# Changes to an antibody Fv modelled against a ferredoxin oxidoreductase subunit

The target was 2-oxoglutarate ferredoxin oxidoreductase subunit delta, from Actinomycetota.

Target sequence: MAATDPTDHTDTAAGRVSRGTLVIDTERCKGCELCIAACPPSVLEMSAEVNEMGYRFPVLHVGCTGCTACQMVCPDYVFDVYRFKKERPAGEASA

Starting antibody Fv, numbered sequentially along each chain: VH: EVQLVQSGAEVKKPGESLKISCKGSGYDVTKYFLGWVRQMPGKGLEWMGLILLRVSHAEYSPSFQGQVTISADKSITTAYLQWSSLKASDTAMYYCARDNNDYGNAFDSWGQGTLVTVSS VL: DIVMTQTPLSSPVTLGQPASISCRSSQSTVTEYLVDDLSWLQQRPGQPPRLLIYEASFRASGVPDRFSGSGAGTDFTLKISRVEAEDVGVYYCMQVLNSLRTFGGGTKVEIK

Folding the sequences together gives this model.
Amino acid sequence: MAATDPTDHTDTAAGRVSRGTLVIDTERCKGCELCIAACPPSVLEMSAEVNEMGYRFPVLHVGCTGCTACQMVCPDYVFDVYRFKKERPAGEASA
Amino acid sequence: EVQLVQSGAEVKKPGESLKISCKGSGYDVTKYFLGWVRQMPGKGLEWMGLILLRVSHAEYSPSFQGQVTISADKSITTAYLQWSSLKASDTAMYYCARDNNDYGNAFDSWGQGTLVTVSS
Amino acid sequence: DIVMTQTPLSSPVTLGQPASISCRSSQSTVTEYLVDDLSWLQQRPGQPPRLLIYEASFRASGVPDRFSGSGAGTDFTLKISRVEAEDVGVYYCMQVLNSLRTFGGGTKVEIK
């Protein structure tokens, strides 16, 4: 099961930070790989294993920005996208 | 610096086709959505749709689905808005704008606008 | 469908005085996992729109601190603490929800 852990915000070894995450319904996936091509930070790859229908499905790595590109291109409605709330700013609003 | 440069004003007749452009520079254009926004004379802003240039995937507002075509040529960092048959009611200012996820998907940079006038 | 209602439609203001613009959404933008995807735009006469506020309350780069945004859920406010002549124009809120971008109808700020 390749469900995304919504609490995993950071790659502590590389200093990479996820600003968003995905809940991936792997059983809906039919293996089209459109989401791989669409992902701007390139943090999706296809699984080694297959779902009940026999298709490889996407797996998320650290670095998701929550941009929704994968959700928009997916014909099988595999993705729910979440962005984490920003921490309280240290004196000013910033991106 | 982020720049969105649109093609020049157009004067057309009903029934004619039209394709207007929006060229992005100063950032990696393939990593962002580009939106199209209509403003009819004296009216407010209307979202028409957007495109992810990375894979040329377009999404449309329900109000504009089937009315226009949004496309891109990422090799020249350009998005397009296209009509197959213009109507007088298409007379408006058309803006392109960068949809920036780091800003809550707000439109953080805007083109100068392309005025389209459709009259007989 | 999402409806964004702005009030007032027109806001004549004396120079140096505050202005307050409200935006109400028919659907909430706040959930446990999402930020408020509500932004405010300024359109000066004859110009393209300009981003002022994103995520309800954060000022965009280069925006003076006399502009502030507040609110959550369905009710949002843009305030201009001291209106200057260059603040004349139309202000729009915009919500992003389920990939849809919806503009409010606009509020014209003018000097009386």

All structures and outcomes described here were predicted computationally, and none was tested by experiment.

1. Heavy-chain N101V left the modelled interface essentially unchanged, and the starting design remained the incumbent. In CDR-H3, Asn101 had touched target Cys67 and hydrogen-bonded to target Arg83 and the Thr65 backbone. Valine gave up those bonds but lay against Thr65 and Cys67, so nonpolar contact may have compensated.

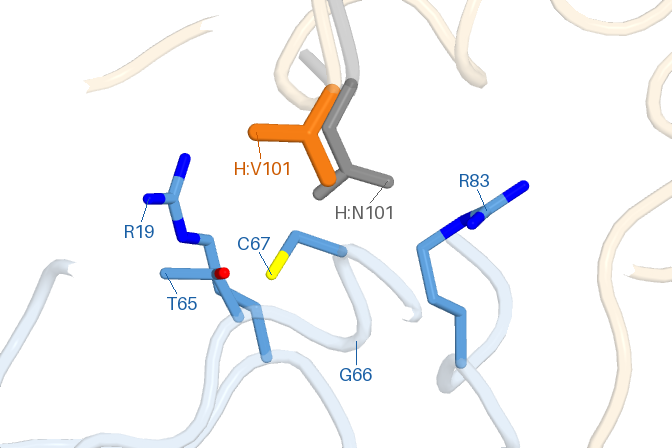
Heavy-chain N101V, with the old side chain gray, the new one orange, and target residues including Thr65, Cys67 and Arg83 blue. The close-ups each come from a single predicted structure, whose polar contacts are dashed; the discussion ignores those that don't recur across predictions.

2. With heavy-chain F33L, the modelled interface deteriorated, and the change was discarded. The CDR-H1 phenylalanine had spanned target Ala69 and Met72, whereas leucine reached only Met72. New contacts elsewhere, including heavy-chain Leu52 with Ala69, apparently could not replace the broad aromatic ring.

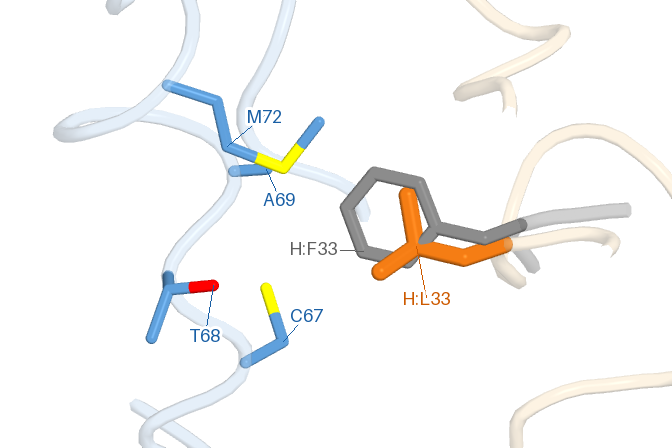
Heavy-chain F33L beside target Ala69 and Met72.

3. Heavy-chain L52I+Y103L improved the modelled interface and became the incumbent. In CDR-H2, Ile52 exchanged leucine's contact with target Ala38 for Ala69 and Met72, a nonpolar patch plausibly suited to its branched shape. In CDR-H3, Leu103 lost tyrosine's contact with target Ala95 and found no lasting replacement. Heavy-chain Arg54 also rearranged its hydrogen bonds. Neither change could be credited separately.

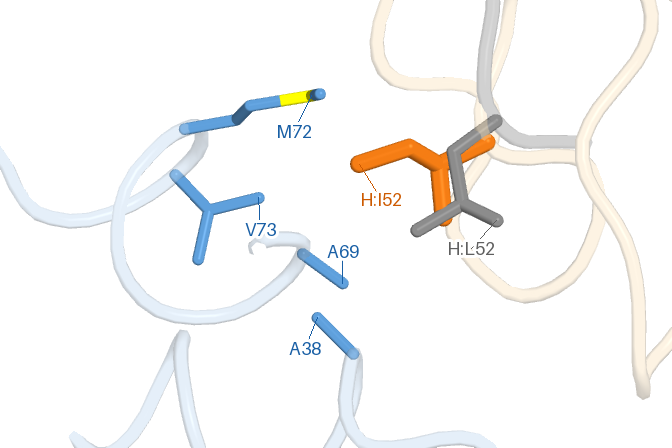
Heavy-chain L52I among target Ala38, Ala69, Met72 and Val73.

4. The modelled interface improved with heavy-chain N101H+D102Y, and both changes were carried forward. The incumbent's Asn101 touched only target Cys67; histidine also met Pro40 and Thr65 and hydrogen-bonded to the latter. Tyr102 settled against target Thr65, which aspartate had merely grazed. Rings bearing polar groups may suit this partly polar surface, although the design did not separate their contributions.

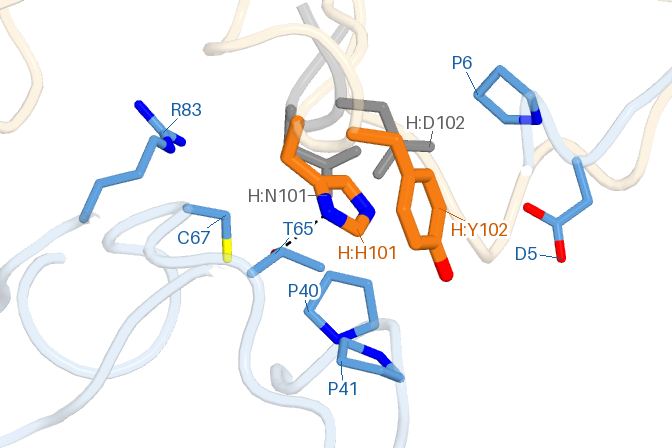
Heavy-chain N101H+D102Y near target Pro40, Thr65 and Cys67.

5. Light-chain S57D+N98Y made no appreciable difference to the modelled interface, so the incumbent stood. Asp57 turned serine's glancing contact with target Arg88 into a salt bridge, while Tyr98, like asparagine, only skimmed target Thr68, Gln71 and Met72. The new ion pair may have done little more than repay the cost of displacing water.

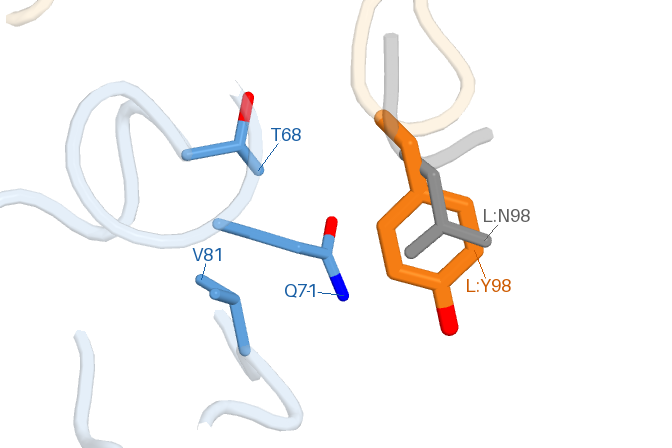
Light-chain N98Y with target Thr68, Gln71 and Val81.

6. Heavy-chain N105M yielded an improved modelled interface and replaced the incumbent. Asn105, in CDR-H3, had hydrogen-bonded to target Arg83, yet methionine made no persistent target contact. Instead, light-chain Glu55 gained a salt bridge to Arg83, light-chain Leu34 met target Phe84, and light-chain Tyr54 hydrogen-bonded to target Lys86. The benefit was probably indirect, perhaps from freeing Arg83 for an acidic partner.

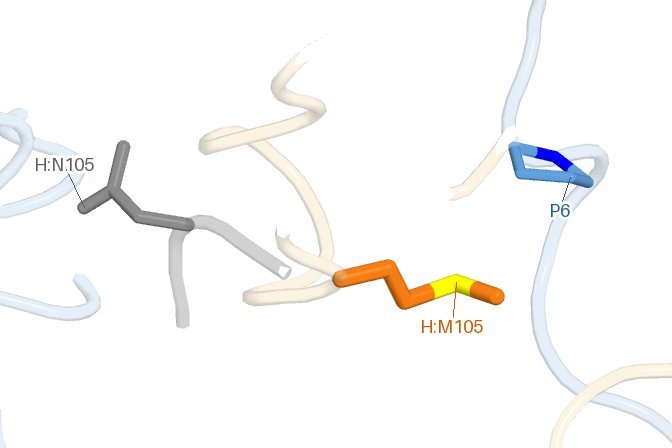
Heavy-chain N105M near target Pro6, with the old binder superimposed on the new pose.

7. After heavy-chain Y27F, the modelled interface was much as before, and the incumbent was kept. Neither ring engaged the target consistently from this CDR-H1 position, so the hydroxyl presumably had little interfacial role.

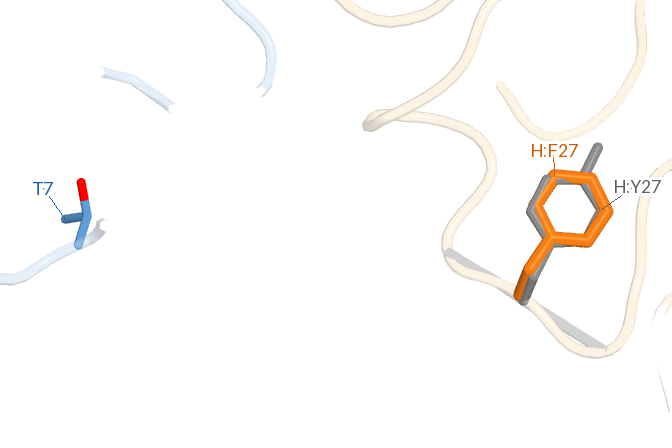
Heavy-chain Y27F with target Thr7.

8. Heavy-chain H101G + light-chain T29S caused the modelled interface to deteriorate and was not retained. Glycine made a backbone hydrogen bond to target Arg83 but surrendered histidine's contacts with target Pro40, Thr65 and Cys67. Light-chain position 29 had no stable target partner before or after, making the missing histidine ring the likelier, though unproven, cause.

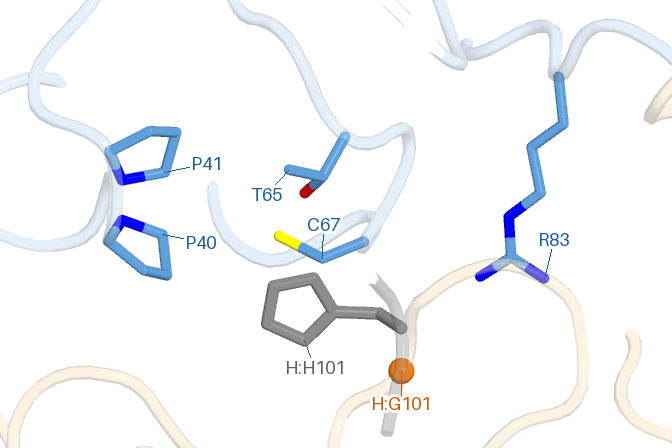
Heavy-chain H101G beside target Pro40, Thr65, Cys67 and Arg83.

9. The modelled interface deteriorated under heavy-chain R54F + light-chain F58Y, leaving the incumbent in place. In CDR-H2, Arg54 had stretched along target Ala38, Cys39 and Pro40 and hydrogen-bonded to the Ala37 backbone. Phenylalanine, whose side chain cannot donate such a bond, kept only Ala38. Light-chain Tyr58 preserved the contact with target Lys86, which pointed to the arginine as the more probable loss.

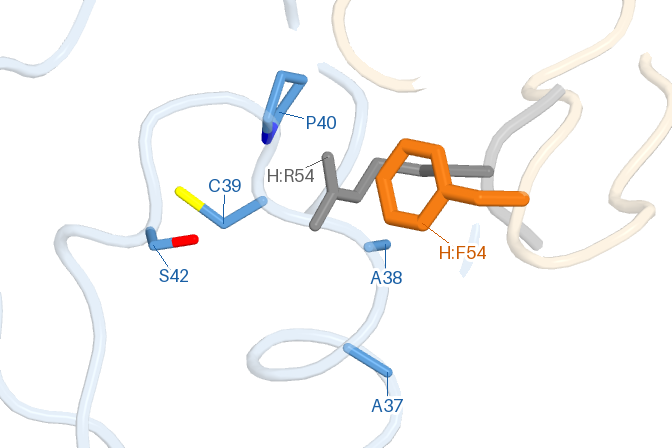
Heavy-chain R54F with target Ala37, Ala38, Cys39 and Pro40.

10. With heavy-chain Y102D + light-chain D37T, the modelled interface deteriorated, and both changes were dropped. Asp102 traded tyrosine's contacts with target His9 and Thr65 for a backbone hydrogen bond to target Arg19. In CDR-L1, Thr37 lacked the charge to maintain aspartate's salt bridge with target Arg83. The binder also shifted on the target, and light-chain Val35 lost its hold on Arg83. Either change could have been responsible.

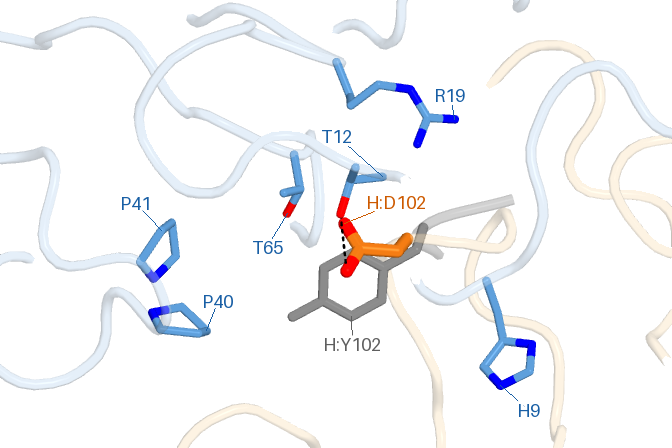
Heavy-chain Y102D near target His9, Arg19 and Thr65.

11. Heavy-chain V55L+L103R made the modelled interface deteriorate sharply and was rejected. Leu55 touched target Ala37 and Ala38 just as valine had, and Arg103 formed a salt bridge with target Asp8, where leucine had only brushed His9 and Arg19. However, heavy-chain Arg54 lost target Ala38, and heavy-chain His57 lost target Met72. The larger Leu55 may have displaced its CDR-H2 neighbours, but the contacts did not explain so large a decline.

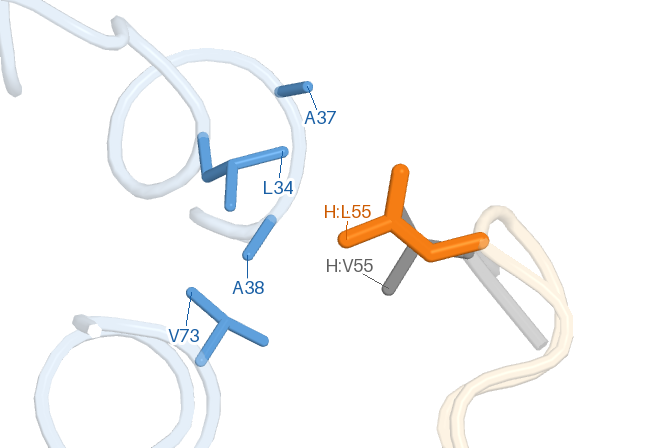
Heavy-chain V55L among target Leu34, Ala37, Ala38 and Val73.

12. For heavy-chain E59R+L103H, the modelled interface deteriorated, and the incumbent stayed. Arg59 reversed a charge while remaining against target Met72. Unlike the loosely engaged leucine, His103 hydrogen-bonded to target Thr7 and, through its backbone, Lys86. Losses elsewhere may have outweighed these gains: heavy-chain His57 left Met72, and heavy-chain His101 no longer hydrogen-bonded to target Thr65.

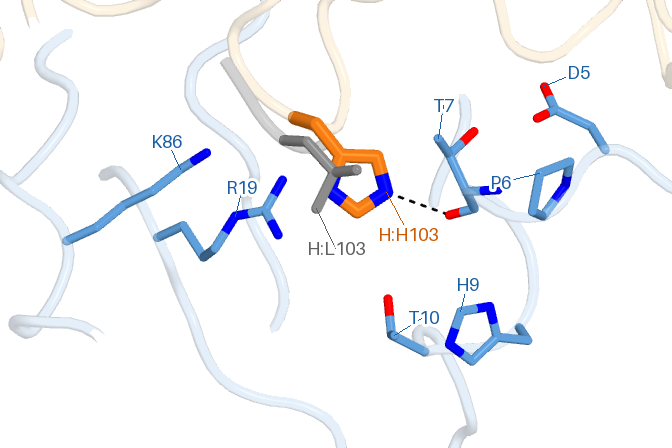
Heavy-chain L103H with target Thr7, His9, Arg19 and Lys86.

13. Heavy-chain H101N + light-chain D37T brought a deterioration of the modelled interface and was set aside. Asn101 retained target Cys67 and gained a backbone hydrogen bond to Arg83, but lost Pro40 and Thr65. Thr37 again removed the salt bridge to Arg83, and light-chain Val35 lost its backbone bond to that residue. Both changes plausibly contributed.

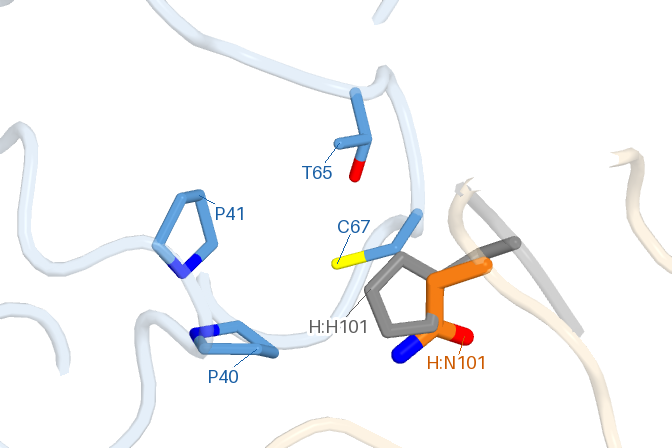
Heavy-chain H101N beside target Pro40, Thr65 and Cys67.

14. The modelled interface held about level with light-chain L34S, which was not adopted. Leucine in CDR-L1 had rested against target Tyr82 and Phe84, whereas serine made only faint contact with target Arg83 and Lys85. The leucine's hydrophobic contacts therefore seemed dispensable.

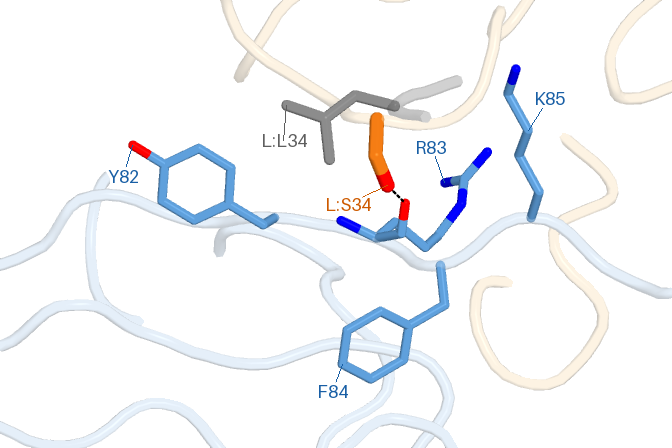
Light-chain L34S alongside target Tyr82, Arg83, Phe84 and Lys85.

15. Light-chain F58W had little effect on the modelled interface, and the incumbent was retained. In CDR-L2, tryptophan kept phenylalanine's contact with target Lys86 and extended to Arg88 and Pro89. Covering more of this loop near the target's C-terminus may have added little because such segments are often mobile.

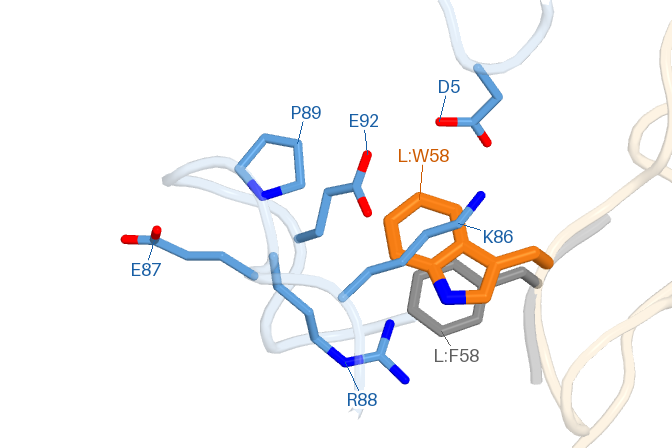
Light-chain F58W near target Lys86, Arg88 and Pro89.

16. Following heavy-chain R98L + light-chain D37W, the modelled interface deteriorated, and neither change was kept. Trp37 lay against target Arg83 but could not reproduce aspartate's salt bridge, suggesting that charge mattered more than bulk. Heavy-chain position 98 had no sustained target contact in either form, although an effect on the shape of CDR-H3 could not be excluded.

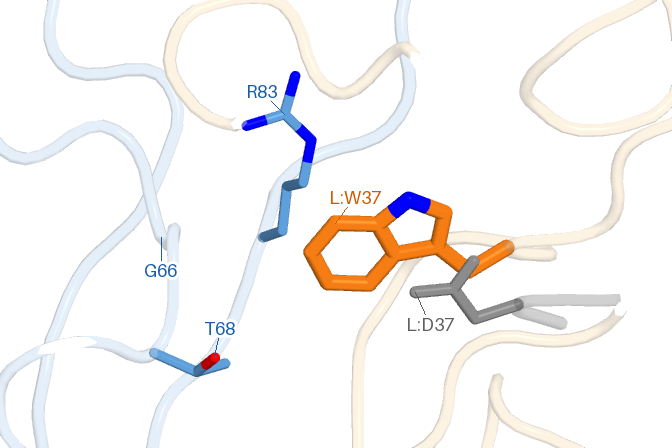
Light-chain D37W with target Gly66, Thr68 and Arg83.

17. Heavy-chain Y102D + light-chain N98G led the modelled interface to deteriorate, so the incumbent stood. Tyrosine's close contacts with target His9 and Thr65 gave way to marginal ones with Arg19 and Thr65. Light-chain position 98 stayed at the fringe of target Thr68 and Gln71. With light-chain Asp37 intact this time, the case for heavy-chain Tyr102 grew stronger, though glycine might also have loosened CDR-L3.

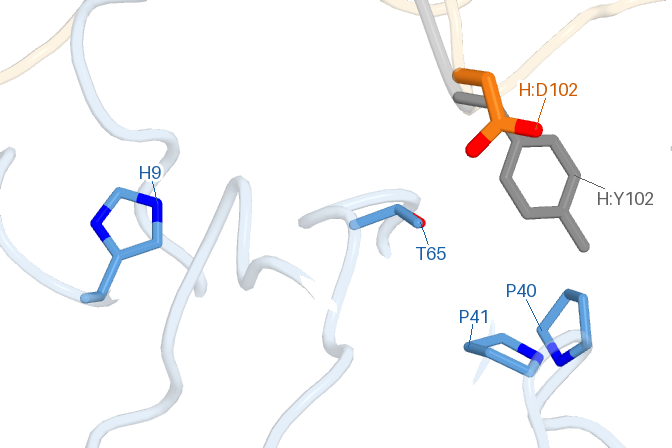
Heavy-chain Y102D beside target His9, Pro40, Pro41 and Thr65.

The best design overall was design 6, carrying heavy-chain L52I+N101H+D102Y+Y103L+N105M. Its interface was confidently predicted and greatly improved over that of the starting design.

Final sequence: VH: EVQLVQSGAEVKKPGESLKISCKGSGYDVTKYFLGWVRQMPGKGLEWMGLIILRVSHAEYSPSFQGQVTISADKSITTAYLQWSSLKASDTAMYYCARDNHYLGMAFDSWGQGTLVTVSS VL: DIVMTQTPLSSPVTLGQPASISCRSSQSTVTEYLVDDLSWLQQRPGQPPRLLIYEASFRASGVPDRFSGSGAGTDFTLKISRVEAEDVGVYYCMQVLNSLRTFGGGTKVEIK

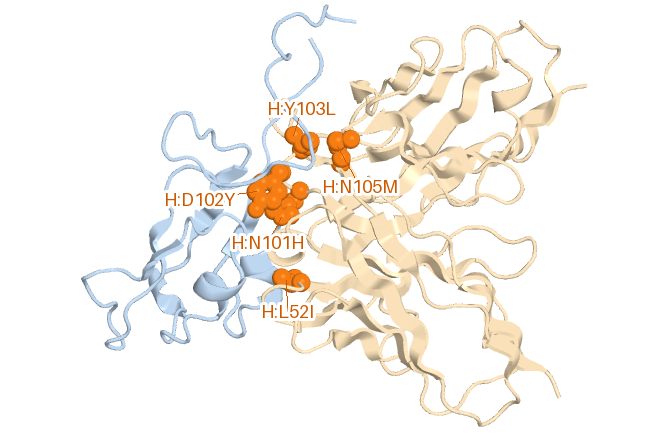
The final complex, with the target pale blue, the binder pale orange, and side chains differing from the start as orange spheres.

Against this target, the predictions favored polar rings at heavy-chain positions 101 and 102: histidine across target Pro40, Thr65 and Cys67, and tyrosine against His9 and Thr65. Around target Ala69 and Met72, they favored hydrophobic side chains, namely heavy-chain Phe33 and Ile52. Target Ala37 to Pro40 appeared to suit a long hydrogen-bond donor, heavy-chain Arg54, beside the compact Val55. Target Arg83 appeared to need acidic partners, light-chain Asp37 and Glu55, with methionine preferred to asparagine at heavy-chain position 105. Among these preferences, only those at heavy-chain positions 33 and 105 rested on isolated changes.

The predictions argued against shrinking these rings, removing the charge of light-chain Asp37, or disturbing CDR-H2. Extra contacts with target Arg88 and Pro89 brought no predicted benefit, and designs that reached target Thr7 or Asp8 while losing central contacts fared worse.